Researcher: This site on a rhodanese domain-containing protein from Bacteroidota mixes aromatic rings with charged side chains and a stretch of backbone. How can a nanobody cover the greasy parts while giving the polar groups partners to replace the water they lose?

The target: MKTRFRFLLCLLSFPVLNSYSQESLSAEGFYFKMREKPACYVIDVRDSASFAGLFFKQSVWLPSKEKLLTFTDSADRDVPVFVYCAEGIRSISAMKILIDKGFKEIYNLKKGINQWPQQWKDSENLMNKIPD

The starting nanobody: QVKLQESGGGLVQPGGSLRLSCASSVPLFRIPEMGWYRQAPGKQRELVAGITNYGSTNYADSVKGRFTISRDDAKNTVFLQMNSLTTEDTAVYYCNANLVGRGKEYDYWGQGTQVTVSS

Modeller: All structures and outcomes here are computed, not measured. Numbering is sequential along each chain, with no antibody scheme. Each round edits the template, the best nanobody so far.

Researcher: What do Glu33Leu in CDR1 and Tyr54Phe in CDR2 do?

Modeller: They are predicted to impair binding, so the template stays. Glu33 forms a salt bridge with target Lys67, and Tyr54 rests against target Val60, Leu62, Thr70 and Phe71. Losing the charge or the hydroxyl may matter, but the variant cannot be placed reliably, so its contacts are unknown.

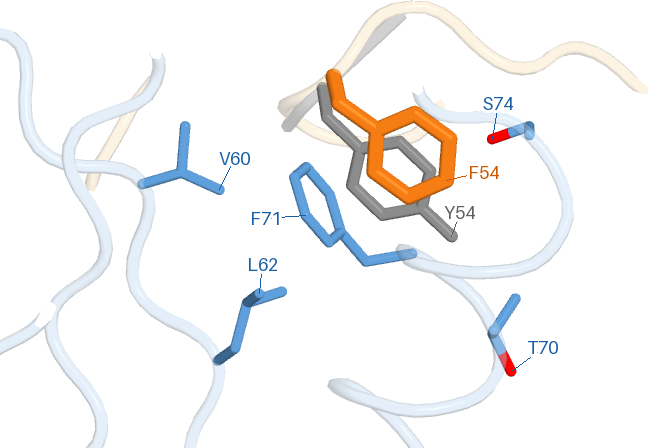
Tyr54Phe overlaid on the template's pose, with the old side chain gray, the new one orange, and target Val60, Leu62, Thr70 and Phe71 blue. In every panel, a dashed line is a polar contact in that particular model; the discussion ignores those that don't recur across predictions.

Researcher: And Pro32Ser with Glu33Gln, both in CDR1?

Modeller: That variant is inferior by the score, with an uncertain pose, and is dropped. Pro32 lies against target Trp61 and Pro63. Serine may loosen the loop, and neutral glutamine cannot keep the salt bridge to target Lys67.

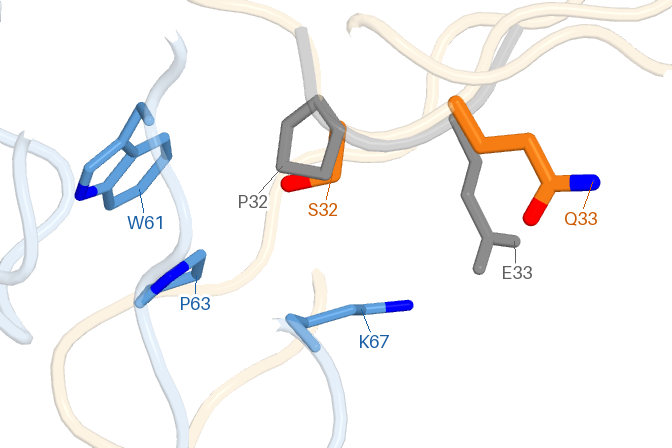
Pro32Ser and Glu33Gln overlaid on the template's pose, beside target Trp61, Pro63 and Lys67.

Researcher: What about Asn53Asp in CDR2 and Gly101Asn in CDR3?

Modeller: The variant is less likely to bind, by the model, and is not kept. Asn53 touches target Val60 and hydrogen-bonds to the Trp61 backbone, while Gly101 grazes target Asp47 and Pro63. No dependable pose emerges, but aspartate lacks the amide donor and may be costly to bury.

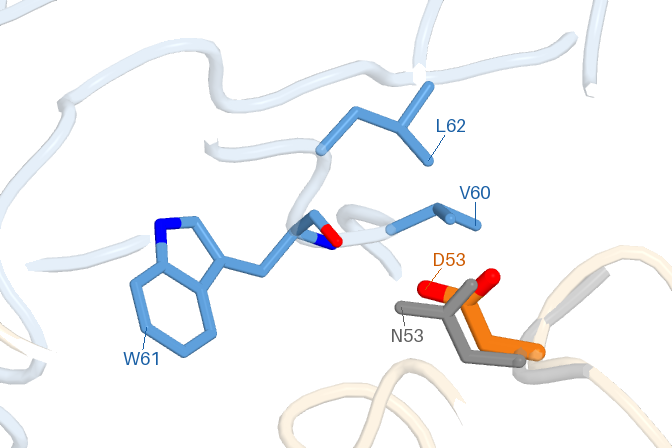
Asn53Asp overlaid on the template's pose, near target Val60, Trp61 and Leu62.

Researcher: How do Thr57Pro in CDR2 and Val100Glu in CDR3 fare?

Modeller: The modelled interaction gets stronger, and both enter the template. Position 57 has no lasting target contact either way. Val100 brushes target Pro63 and Lys67; Glu100 brushes those plus Trp61 and Ser64. An acid near that lysine is plausibly favorable, but such faint contacts do not establish the cause.

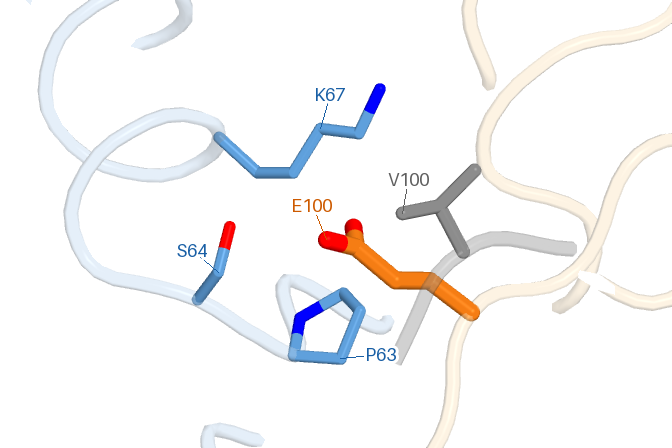
Val100Glu beside target Pro63, Ser64 and Lys67.

Researcher: And Phe29Leu in CDR1 with Gly101Ser?

Modeller: These are predicted to improve binding and are carried forward. Leu29 keeps phenylalanine's contacts with target Gln58 and Val60 and its backbone hydrogen bond with Trp61, and adds Ser59. Where glycine only skims target Asp47, Ser101 hydrogen-bonds to the target's Ala49 backbone. Either edit could account for the gain.

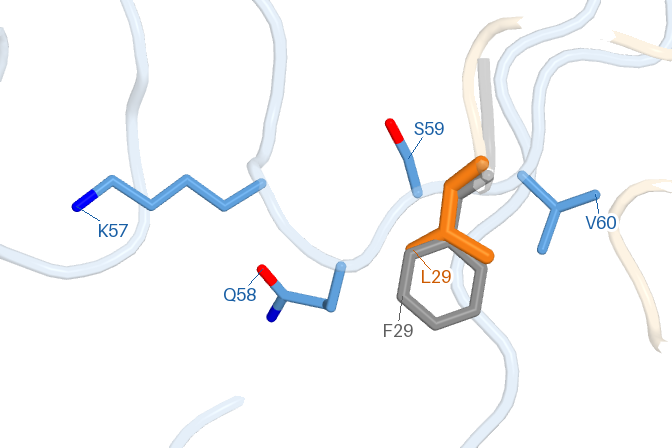
Phe29Leu beside target Lys57, Gln58, Ser59 and Val60.

Researcher: What happens with Pro32Gln and, in CDR3, Leu99Val?

Modeller: The result is superior by the score and becomes the template. Proline simply leans on target Trp61 and Pro63, whereas Gln32 hydrogen-bonds to the Trp61 backbone and lies against Pro63 and Lys67. The shorter Val99 keeps target Trp61 but loses Phe51. Elsewhere, binder Glu100 settles against target Pro63, and binder Glu105 gains a salt bridge to target Lys67 as binder Glu33 loses its own. The benefit may come from the new hydrogen bond, this rearrangement, or both.

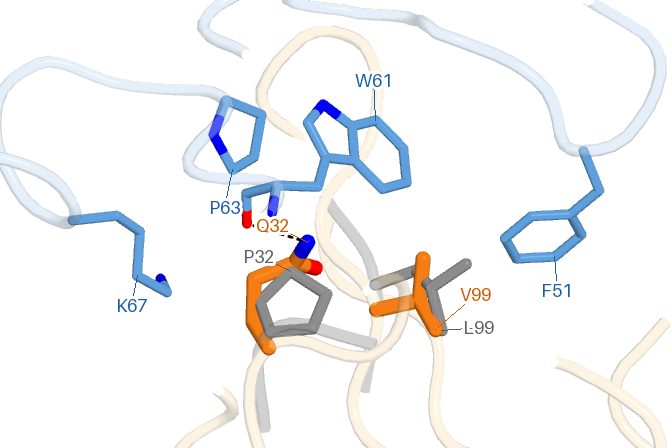
Pro32Gln and Leu99Val with target Phe51, Trp61, Pro63 and Lys67.

Researcher: What about Leu29Trp with Gln32Val?

Modeller: Predicted binding is greatly impaired, with no trustworthy pose, and the template stands. Tryptophan may be too bulky for leucine's place along target Gln58 to Val60, and valine's side chain cannot hydrogen-bond to the target's Trp61 backbone.

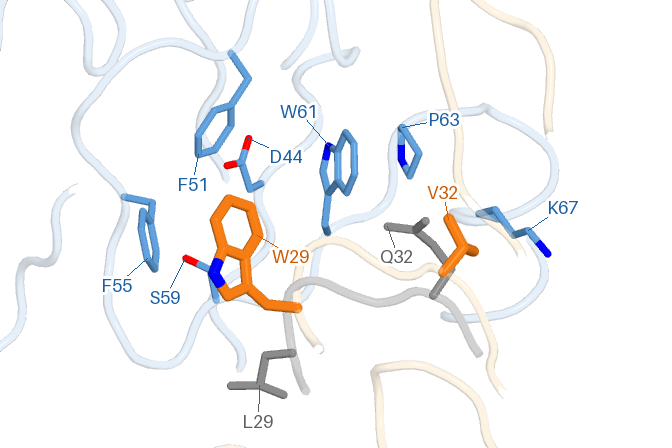
Leu29Trp and Gln32Val with target Phe51, Phe55, Ser59, Trp61 and Pro63.

Researcher: And Tyr54Leu with Arg102Phe in CDR3?

Modeller: The modelled interaction gets weaker, so neither is kept. Leu54 touches target Thr70 and Phe71, but loses tyrosine's contacts with Val60 and Leu62 and its hydrogen bond to the Phe71 backbone. Phe102 retains arginine's backbone bond with target Asp47 and contact with Ser48, adding packing against Asp47. Binder Pro27 gains target Phe55 and binder Ser101 recovers a lapsed bond to target Ala49, but the Glu105 salt bridge disappears. The losses seem to outweigh the gains.

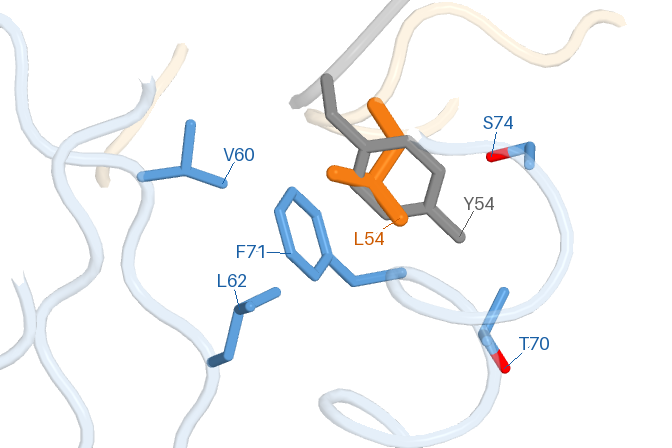
Tyr54Leu among target Val60, Leu62, Thr70 and Phe71.

Researcher: How does the round with Asn53Ser and Glu100Val go?

Modeller: This variant is far less likely to bind, by the model, and is set aside. In the template, Glu100 touches target Pro63, hydrogen-bonds to Ser64 and pairs with Lys67. Valine can make neither polar contact, and serine may be too short for Asn53's bond to target Trp61. With the pose unresolved, both explanations are inferences.

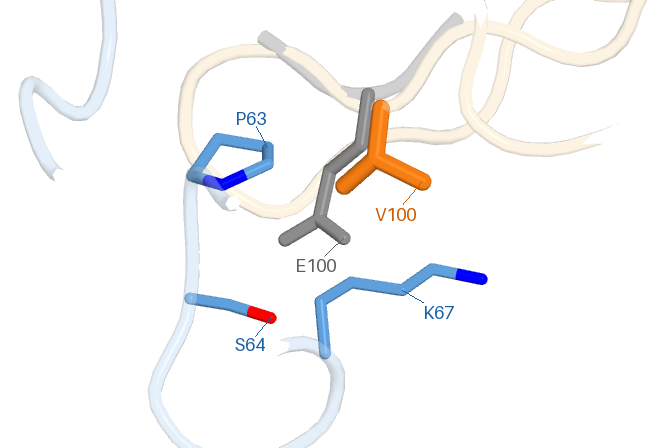
Glu100Val beside target Pro63, Ser64 and Lys67.

Researcher: What do Arg30Asn in CDR1 and Ser56Ile in CDR2 do?

Modeller: They are far inferior by the score, give no reliable placement, and are discarded. Arg30 forms a salt bridge with target Asp44, hydrogen-bonds to Ser59 and lies against Phe51, Phe55 and Trp61, despite the nearby positive charge of target Arg46. Arginine's long chain and flat cation suit an acid surrounded by rings, a role asparagine probably cannot fill. Ser56 only grazes target Ser74, though its edit may contribute.

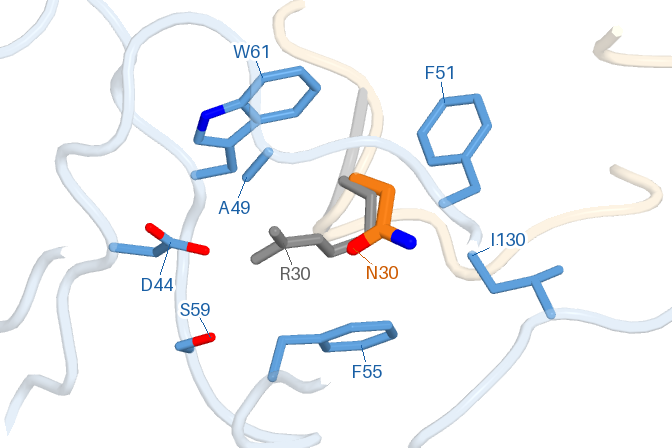
Arg30Asn overlaid on the template's pose, among target Asp44, Phe51, Phe55, Ser59 and Trp61.

Researcher: And Gln32Val with Glu100Phe?

Modeller: The modelled interaction gets much weaker, leaving the template unchanged. The new contacts are uncertain, but these hydrophobic side chains cannot reproduce Gln32's bond to target Trp61 or Glu100's links to target Ser64 and Lys67.

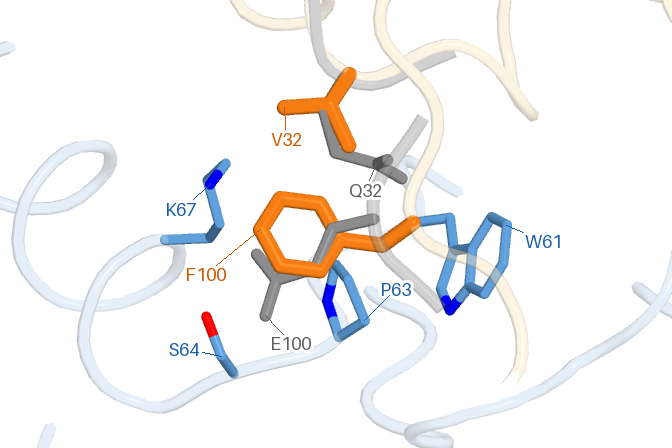
Gln32Val and Glu100Phe overlaid on the template's pose, near target Trp61, Pro63, Ser64 and Lys67.

Researcher: What about Gln32Leu with Val99Leu?

Modeller: They are predicted to impair binding severely and are dropped. No clear pose forms. Val99 touches target Trp61, as leucine does in earlier templates, so suspicion falls more on Leu32, which has roughly glutamine's size without its amide.

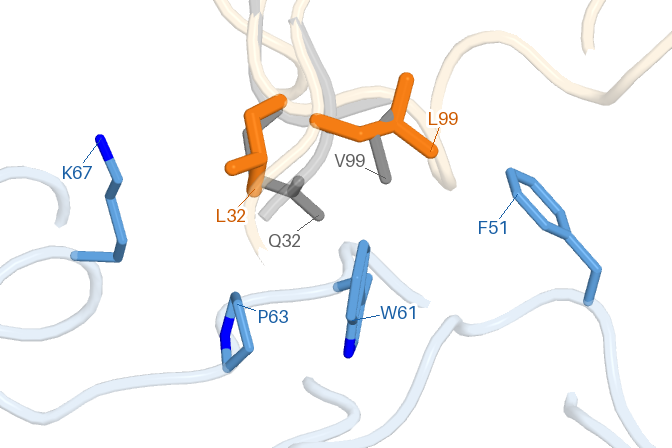
Gln32Leu and Val99Leu with target Phe51, Trp61, Pro63 and Lys67.

Researcher: And Gln32Leu paired with Ser101Gly?

Modeller: By the model, binding is again far less likely, and the template holds. Ser101 only skims target Asp47, Ser48 and Trp61 there. The lost Gln32 hydrogen bond is the shared suspect, although the variant's pose is doubtful and glycine might also loosen CDR3.

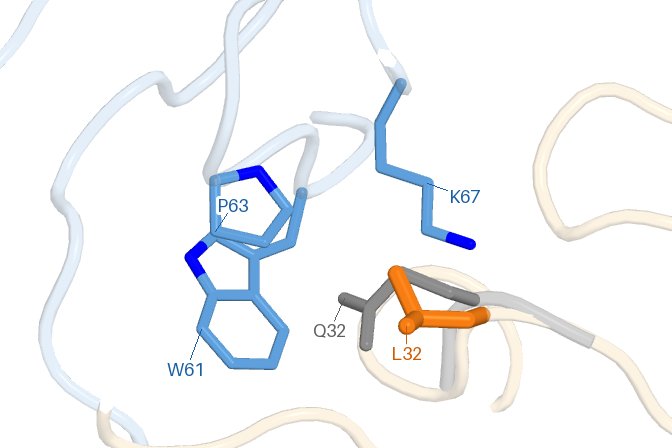
Gln32Leu beside target Trp61, Pro63 and Lys67.

Researcher: How do Tyr54Glu and, in CDR3, Glu105Trp fare?

Modeller: The score rates them far inferior, so neither is adopted. Glutamate would put a charge where tyrosine covers hydrophobic target Val60, Leu62 and Phe71, and tryptophan removes an acid paired with target Lys67. Either could explain why no convincing complex appears.

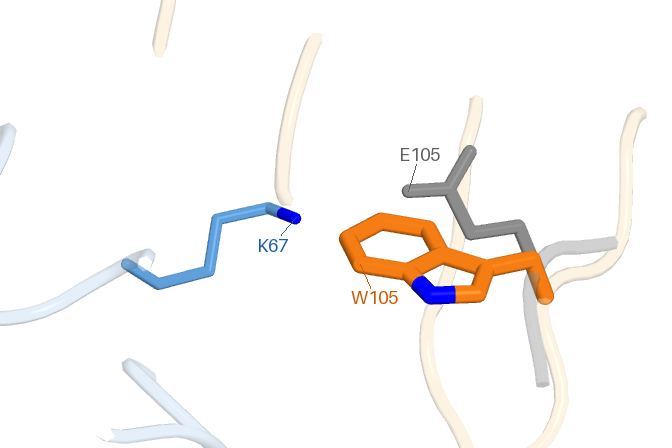
Glu105Trp overlaid on the template's pose, beside target Lys67.

Researcher: What happens with Leu29Phe and Glu100Val?

Modeller: The modelled interaction weakens sharply, and the template stays. Phe29 keeps target Gln58, Val60 and the backbone bond with Trp61, but loses Ser59. Val100 still touches target Pro63 but gives up Ser64 and Lys67, and binder Glu105 loses its salt bridge too. Depriving that lysine of both acids is a plausible cause, though neither edit is isolated.

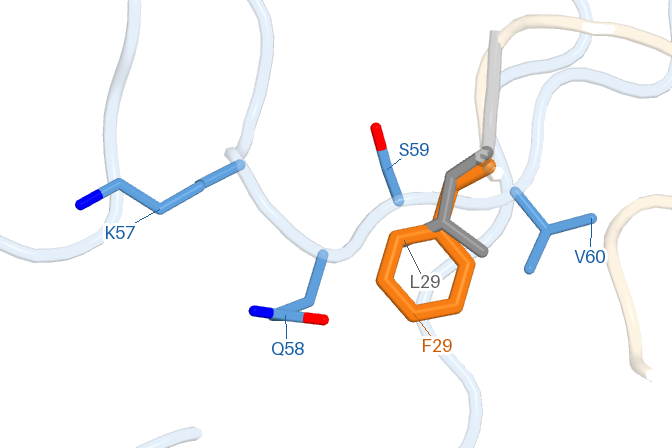
Leu29Phe beside target Lys57, Gln58, Ser59 and Val60.

Researcher: What about Tyr54Arg with Ser101Thr?

Modeller: That variant is far inferior by the score and is set aside. Its contacts are unknown, but charged arginine probably suits target Val60, Leu62 and Phe71 less well than tyrosine's ring. Threonine adds a methyl group where serine only brushes the target, with unclear effect.

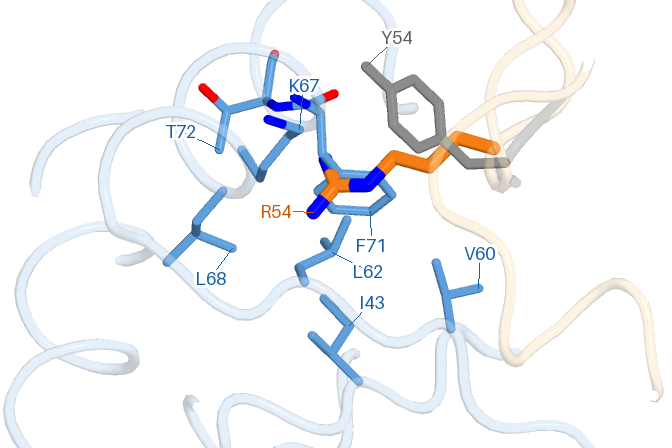
Tyr54Arg overlaid on the template's pose, among target Val60, Leu62, Lys67 and Phe71.

Researcher: And Leu29Tyr with Gln32Val?

Modeller: These are predicted to impair binding greatly and are not kept. The pose is unsettled, but a ring may fit less well than Leu29 along target Gln58 to Val60, and valine again forfeits the hydrogen bond to target Trp61.

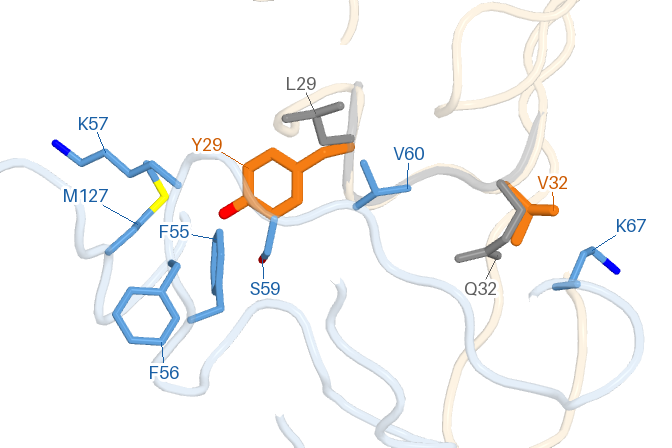
Leu29Tyr and Gln32Val overlaid on the template's pose, near target Phe55, Lys57, Ser59, Val60 and Lys67.

Researcher: Which design is best overall?

Modeller: The one carrying Phe29Leu, Pro32Gln, Thr57Pro, Leu99Val, Val100Glu and Gly101Ser. It is far superior to the start by the score, and its interface is predicted with moderate confidence.

Its sequence: QVKLQESGGGLVQPGGSLRLSCASSVPLLRIQEMGWYRQAPGKQRELVAGITNYGSPNYADSVKGRFTISRDDAKNTVFLQMNSLTTEDTAVYYCNANVESRGKEYDYWGQGTQVTVSS

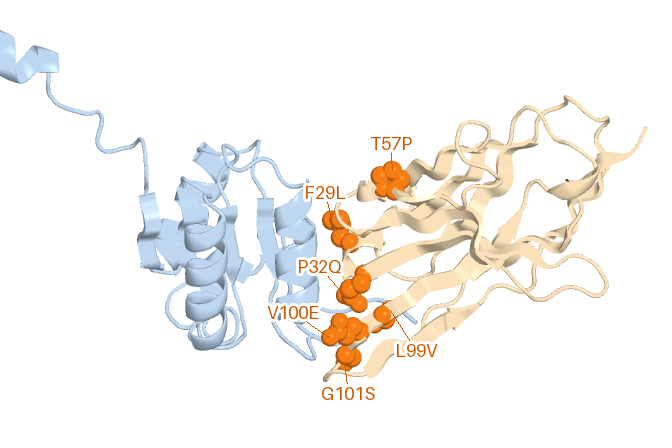
The final complex, with the target pale blue, the binder pale orange and side chains that differ from the start as orange spheres.

Researcher: So what does this target want from a binder?

Modeller: The predictions favor hydrogen bonds to the target's Trp61 backbone, from the binder's backbone at 29 and amide side chains at 32 and 53. They favor arginine at 30, reaching target Asp44 among aromatic rings, and acids at 100 and 105 for target Lys67. For packing, they prefer leucine at 29, tyrosine at 54 over target Val60, Leu62 and Phe71, and a small hydrophobic residue at 99 against target Trp61.

They disfavor valine or leucine at 32, hydrophobic replacements for those acids, large rings at 29, a charge at 54 and a short side chain at 30. Because every round pairs two edits, each single-position preference remains an inference.